# Substitutions in a nanobody designed against a DUF4142 protein

The target was a DUF4142 domain-containing protein from Sphingobacteriaceae.

Target sequence: MKKLIILITLISVAVLNNARAQSANTDTATLHFITHASISNLHEIASGKLASQKAARADVKAYGQRMVTDHTKAQTQLMQLAKAKGYQVPSQATTPPVNDPMLSKASGKDFDRMYVHMMAPSHRQAVILFQDYAIKGKDSAVKAFVQQTLPILKQHLAAIMALDAQIKDVAK

Starting nanobody, numbered sequentially along the chain: QLQLVESGGGLVQAGGSLRLSCTASGSITLMGWFRQGPGKEREFVAVIDWDDGETYYVDSVKGRFTISRDNAKNTLYLQMNSLKSEDTAVYYCAAKSFSDPYPSYWGKGTRVTVSS

Folding the sequences together gives this model.
Amino acid sequence: MKKLIILITLISVAVLNNARAQSANTDTATLHFITHASISNLHEIASGKLASQKAARADVKAYGQRMVTDHTKAQTQLMQLAKAKGYQVPSQATTPPVNDPMLSKASGKDFDRMYVHMMAPSHRQAVILFQDYAIKGKDSAVKAFVQQTLPILKQHLAAIMALDAQIKDVAK
Amino acid sequence: QLQLVESGGGLVQAGGSLRLSCTASGSITLMGWFRQGPGKEREFVAVIDWDDGETYYVDSVKGRFTISRDNAKNTLYLQMNSLKSEDTAVYYCAAKSFSDPYPSYWGKGTRVTVSS
Repeated sequence: MKKLIILITLISVAVLNNARAQSANTDTATLHFITHASISNLHEIASGKLASQKAARADVKAYGQRMVTDHTKAQTQLMQLAKAKGYQVPSQATTPPVNDPMLSKASGKDFDRMYVHMMAPSHRQAVILFQDYAIKGKDSAVKAFVQQTLPILKQHLAAIMALDAQIKDVAK
Repeated sequence: QLQLVESGGGLVQAGGSLRLSCTASGSITLMGWFRQGPGKEREFVAVIDWDDGETYYVDSVKGRFTISRDNAKNTLYLQMNSLKSEDTAVYYCAAKSFSDPYPSYWGKGTRVTVSS
């Protein structure tokens, strides 16, 4: 009697735990977006911290500080959304990256040039990622996040392209 | 995934020259050379922007080393002249991909030994 009741209870707990595990969101297109947006944010935060400390130009340093602020806010919102909606984001995509040796081993004007040259392509790709989700994405909460964040990413891209032009003019 | 294949390392006497090559398997935004000397951390040597060809060098190699590219072969070069014993290192090719801009991609390295 007790042994059979315990077995039924354990089966019921296992079924409930399996149901909760299987309630994880299976929208793979949205999980793909969240994963890559998270990777983008964490890299921009790490690179921005380097720029805030190492940049030779004051405007590059200020851009780096802006990257830390804006991408930290976006990352916090994105991770709260992923948790609330049951998206299982891979741990590699939520772990702060090690600093990129191409950037962390540069100094002075070489740091500034490499940082700007890295940030322009990364923001172009981030804008493409967000635009594609705005059009094709199916999760309305994630689309709202995209609609709020995409204008900020476009401003980041415009600012880094302006910095790139200024740095190239001085080097000539 | 971007793959990098290096060649050209070897043993050379001080004052000599070597040319390193690195072939990439995909689209590039930046490529460069880093080196790790005995008991030292990996350090920047030279980088070239793949689109406009702008080059950047660490001060210790300026005037001695020349980075260049061949877009048709998707290949990076490092011409090393007037080699010194302190240039002894494993030289790593590094790249940023256009399609996946966040991770850096690294070759396995090629050993350069400068004998006195």

All structures here were predicted, and every effect on binding came from a computed interface score rather than a measurement.

## F98→R

Nanobody F98 made a backbone hydrogen bond to target Q125. With arginine in its place, predicted affinity was higher, and this mutant became the baseline. R98 only grazed Q125 and the hydrogen bond was gone, so the contacts did not explain the gain.

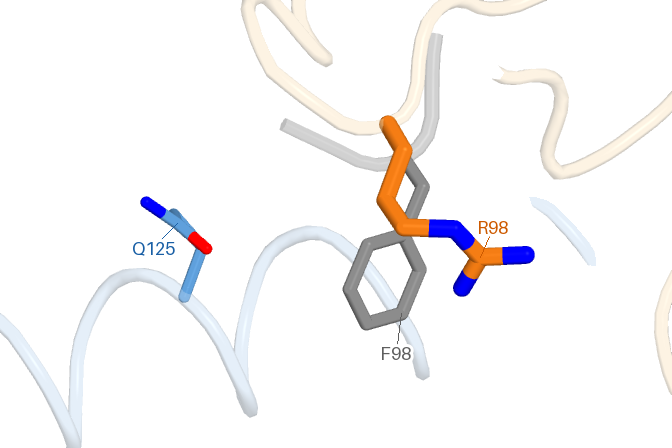
Nanobody F98→R beside target Q125, with the old side chain in gray, the new one in orange and the target in blue. Here and below, any dashes link polar atoms that lie close in one sampled model; the description keeps to bonds found in a majority of the models.

## S104→T

The serine at nanobody position 104 was hydrogen-bonded to D100, in a loop of the target. Substituting threonine gave a large predicted gain and was carried forward.

T104 kept the bond to D100 and also rested against target P101 and M102. Elsewhere, nanobody A94 lost touch with target M102, and nanobody Y102 with target I39. Threonine is serine with an extra methyl group, and that methyl probably found nonpolar surface while the hydroxyl went on serving the aspartate.

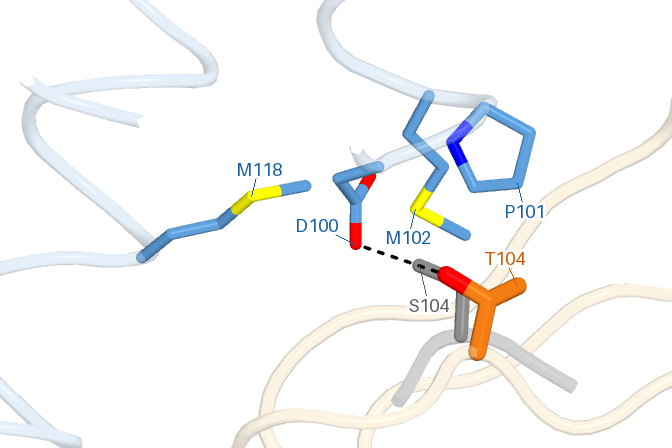
Nanobody S104→T with target D100, P101, M102 and M118.

## P101→Q

The nanobody's own P101 lay against target S122 and Q125. The glutamine mutant was inferior by the score, so proline stayed. Q101 reached the same residues, and nanobody L30 gained a contact with target M102. Since no partner was lost, the cost may have come from the backbone, which a proline ring restrains and a glutamine leaves freer.

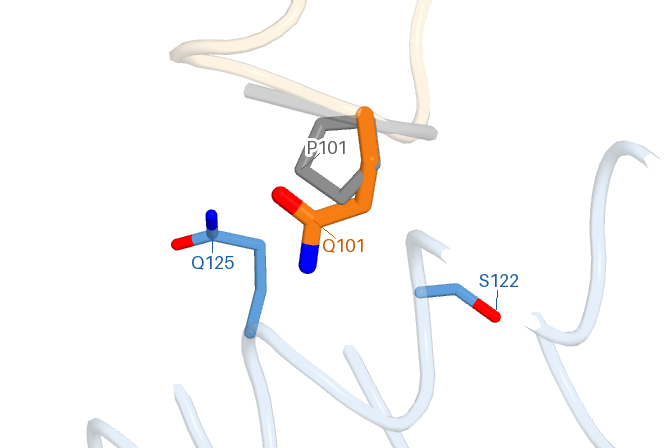
Nanobody P101→Q next to target S122 and Q125.

## V47→T

Nanobody V47 made a hydrophobic contact with target M114. Threonine has nearly the same shape, with a hydroxyl in place of one methyl. Its predicted effect was strongly negative, and the baseline was unchanged.

T47 still met M114 and added a hydrogen bond to target H117, but nanobody D49 lost its own bond to that histidine. The bond from nanobody Y102 to target E44 also disappeared, as did a close approach of like charges between nanobody D52 and target D164. The new hydroxyl may have competed for H117 and disturbed a better arrangement of polar groups.

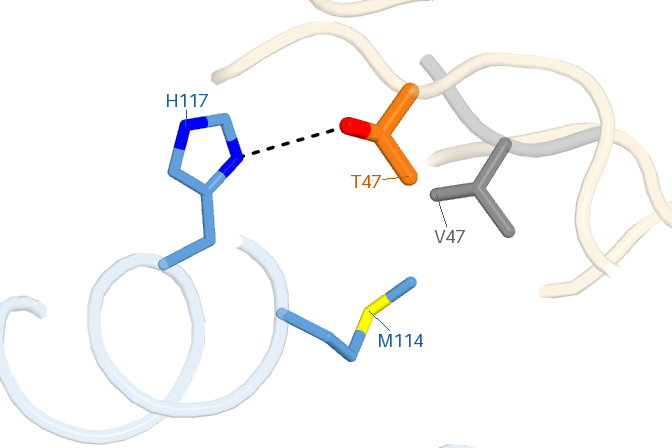
Nanobody V47→T with target M114 and H117.

## L30→F, V47→A and R98→N

In the baseline, nanobody L30 touched target M118, V47 touched target M114, and R98 only skimmed target Q125. The mutant carrying phenylalanine, alanine and asparagine at these positions was superior by the score, and all three substitutions entered the baseline.

F30 spread across target M102, M114, H117 and M118. A47 made only marginal contact with target M102, as did N98 with target P121 and Q125. Nanobody F44 traded target M114 for K105, while nanobody E54 and K96 settled against target R113 and D100, respectively. Nanobody D52 lost both its salt bridge to target K168 and its unfavorable proximity to D164.

Aromatic rings sit well against methionines, and the smaller residue at 47 may have made room for this one. With the substitutions made together, however, none could be credited alone.

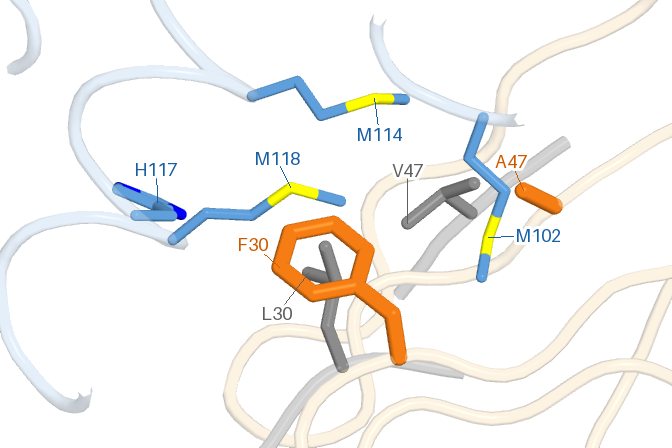
Nanobody L30→F and V47→A among target M102, M114, H117 and M118.

## Y102→R

Nanobody Y102 was hydrogen-bonded to target S40 and E44, and nestled against these residues, H43 and S122. Replacing it with arginine caused a large predicted loss, and tyrosine was retained.

R102 bonded to the backbone of target H36 and lay along I39, S40 and H43. Contacts farther away also lapsed: nanobody T29 with target P121, F30 with target M102, and the close packing of K96 with target D100, although K96 picked up target M118. Arginine apparently could not reproduce the fit of a flat ring with a well-placed hydroxyl.

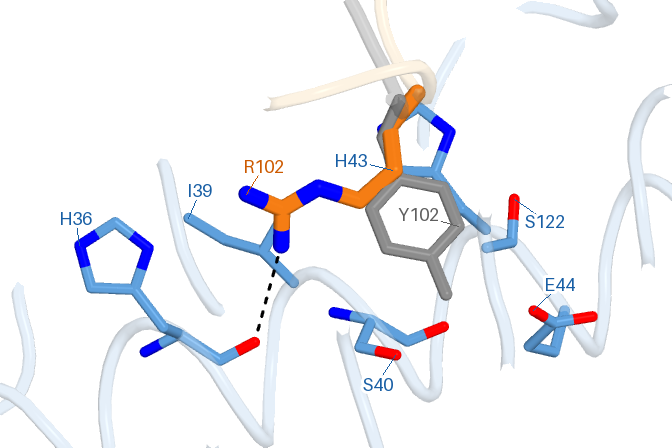
Nanobody Y102→R with target H36, I39, S40, H43, E44 and S122.

## N98→R

Nanobody N98 had only glancing contact with target P121 and Q125. Returning it to arginine had a positive predicted effect, and this mutant became the baseline. R98 again did little more than brush Q125, so direct contacts offered no reason for the preference. The result suggested that the earlier triple mutant had gained through position 30, position 47 or both, in spite of its asparagine.

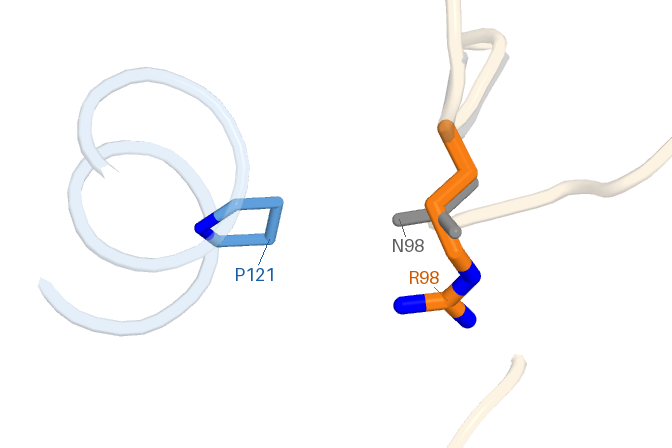
Nanobody N98→R near target P121.

## E54→S

Nanobody E54 leaned on target R113 and formed a salt bridge with it. With serine there, predicted affinity was essentially unchanged, and the baseline kept glutamate. S54 scarcely reached R113, but nanobody Y56 gained a hydrogen bond to that arginine. Either this compensated or the salt bridge had been worth little, as is common for ion pairs open to water.

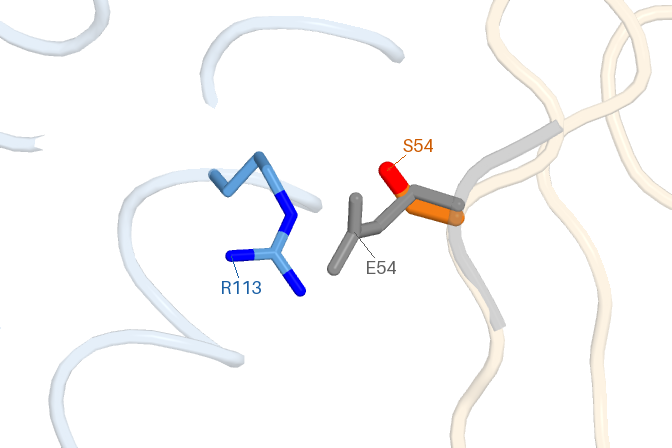
Nanobody E54→S beside target R113.

## G32→M

Nanobody G32, with no side chain, was just within reach of target M102. The methionine mutant was far inferior by the score and was set aside.

M32 did press against M102, but nanobody F30 lost target M114, and nanobody K96 no longer fitted closely against target D100 and M102. The long side chain probably crowded its neighbors out of contacts worth more than the one it added.

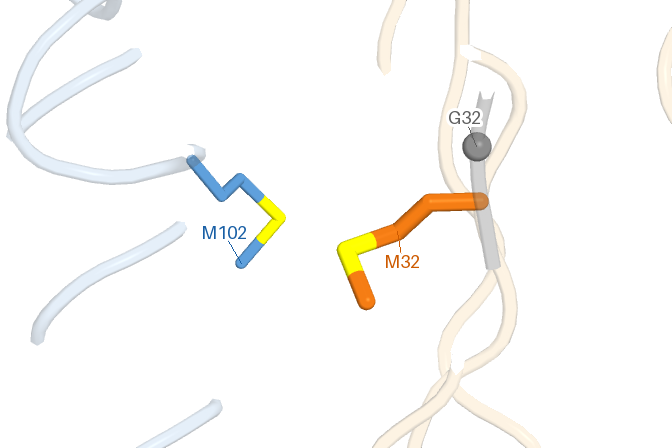
Nanobody G32→M beside target M102.

## P101→N

Nanobody P101, still seated on target S122 and Q125, was changed to asparagine. Predicted affinity was lower, and the baseline stood. N101 made only faint contact with target P121 and S122. Poorer packing may have added to the cost of giving up proline's rigidity.

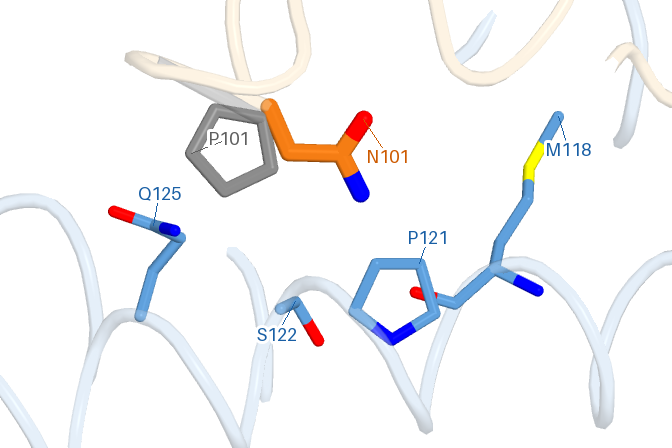
Nanobody P101→N with target M118, P121, S122 and Q125.

## P101→H

Histidine was then substituted for the same nanobody proline, at its contact with target S122 and Q125. The result was a predicted loss, so proline remained. Like glutamine, H101 kept both partners, which again pointed to loop conformation as the likely advantage of proline.

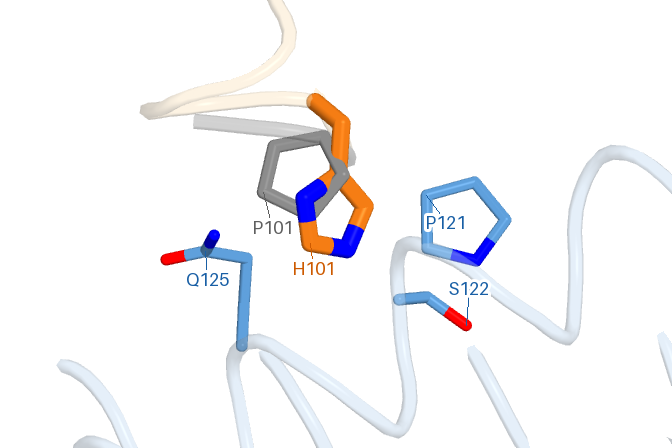
Nanobody P101→H with target P121, S122 and Q125.

## F30→L, K96→R and P101→L

Nanobody F30 covered target M102, M114, H117 and M118. Nanobody K96 lay against target D100 and M102, with a salt bridge to the aspartate, and nanobody P101 met target S122 and Q125. With leucine, arginine and leucine at these positions, predicted affinity was much lower, and none was adopted.

L30 held the methionines but lost H117. R96 kept the salt bridge while its packing moved to target M118, and L101 retained proline's partners. Nanobody D49 and E54 came to rest on target H117, and D52 regained its salt bridge to target K168, but nanobody Y102 no longer lay snugly against target E44. Removing proline had been costly on its own, and losing the aromatic ring plausibly added to that, though the individual shares could not be separated.

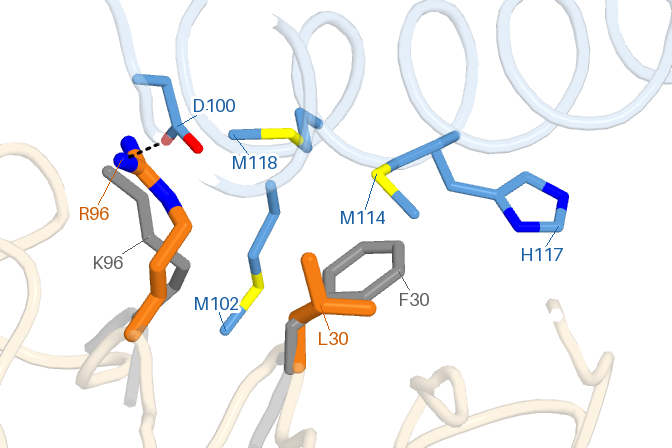
Nanobody F30→L and K96→R with target D100, M102, M114, H117 and M118.

## S99→P, P101→Y and Y102→G

These substitutions fell in one nanobody loop. S99 hardly reached target Q125, P101 sat on target S122 and Q125, and Y102 contacted target I39, S40, H43, E44 and S122, with hydrogen bonds to S40 and E44. The predicted loss was large, and the baseline was kept.

The mutant could not be placed reliably on the target, so there were no new contacts to interpret. Stripping away the side chain at 102 while moving the proline probably cost the loop both its anchor and its shape.

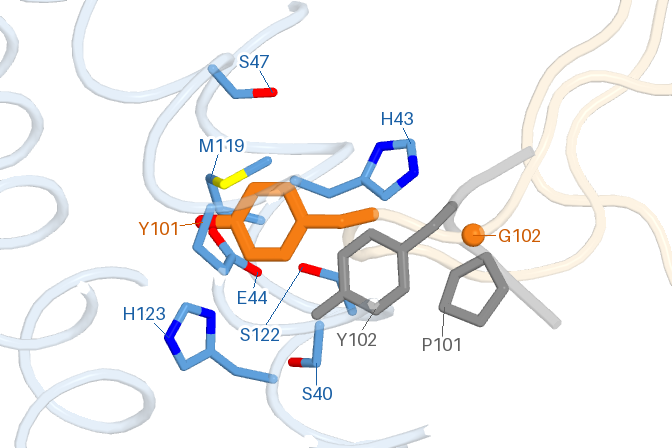
Nanobody P101→Y and Y102→G, overlaid on the baseline's pose, with target S40, H43, E44, S47, M119, S122 and H123.

## Y102→R with R98 present

Arginine was tried at nanobody position 102 again, now in the baseline containing R98. The tyrosine still bonded to target S40 and E44 and touched I39, H43 and S122. The predicted effect was negative, and tyrosine stayed.

R102 hydrogen-bonded to target H36, including its backbone, and ran alongside H36, I39, S40 and H43. As before, these interactions seemed a poor exchange for the bonds to S40 and E44 and the contact with S122.

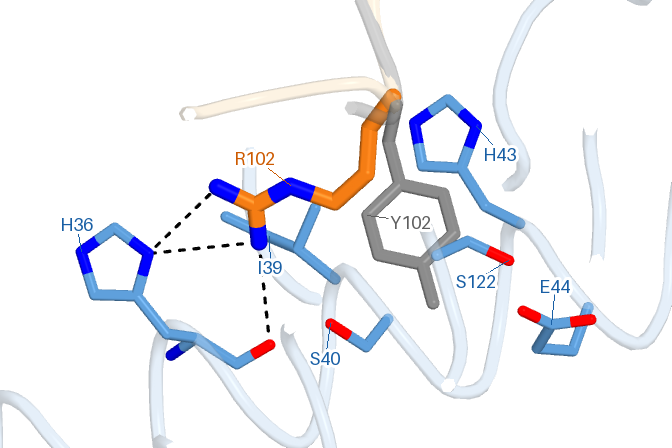
Nanobody Y102→R amid target H36, I39, S40, H43, E44 and S122.

## E54→R

This substitution reversed the charge of nanobody E54, the salt-bridge partner of target R113. The mutant was about level with the baseline by the score and did not replace it. R54 lay against R113, bringing positive charges together, but also formed a salt bridge with target D110. Attraction and repulsion may have cancelled, although the similar result with serine suggested that this position simply mattered little.

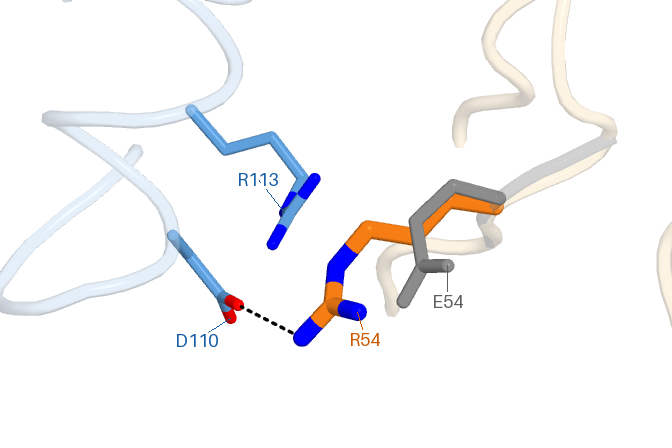
Nanobody E54→R with target D110 and R113.

## The design with L30→F, V47→A, F98→R and S104→T

The best design overall was the baseline established by N98→R. It differed from the starting nanobody at four positions, its predicted affinity was much higher, and its interface was modelled with confidence.

Final sequence: QLQLVESGGGLVQAGGSLRLSCTASGSITFMGWFRQGPGKEREFVAAIDWDDGETYYVDSVKGRFTISRDNAKNTLYLQMNSLKSEDTAVYYCAAKSRSDPYPTYWGKGTRVTVSS

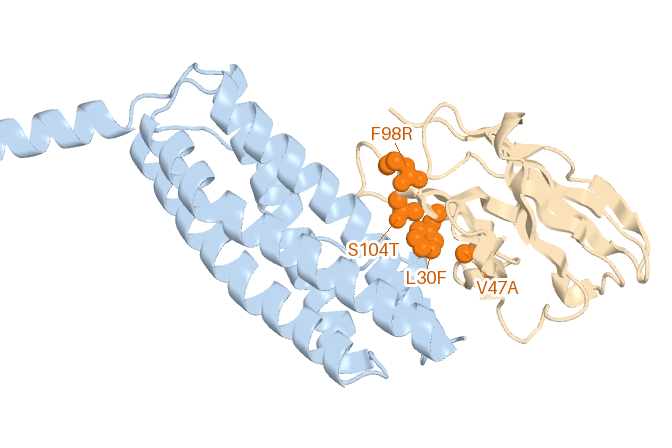
The whole final complex, with the target in pale blue, the nanobody in pale orange and the side chains that differ from the start as orange spheres.

## What this target wants from a binder

On the helical patch of target M102, M114, H117 and M118, the predictions favored broad nonpolar coverage. Nanobody F30 supplied it in combination with a small A47, while D49 hydrogen-bonded to the histidine. Around target D100 and P101, they favored polar groups backed by nonpolar surface. Threonine at nanobody 104 gave the largest predicted gain from a single substitution, alongside the K96 salt bridge and the rings of F34 and W106, whose contributions were not isolated.

At target S40, H43, E44 and S122, the predictions preferred the ring and hydroxyl of nanobody Y102, preceded by a rigid proline at 101. They also preferred arginine at nanobody 98 to phenylalanine or asparagine, for no evident structural reason, and were indifferent to charge at 54.

The nanobody changes they disfavored were threonine at 47, a bulky methionine at 32, and every replacement tried for P101 or Y102. Several of these made a new contact while an established one lapsed, so the predictions favored added contacts mainly where the main anchors stayed intact.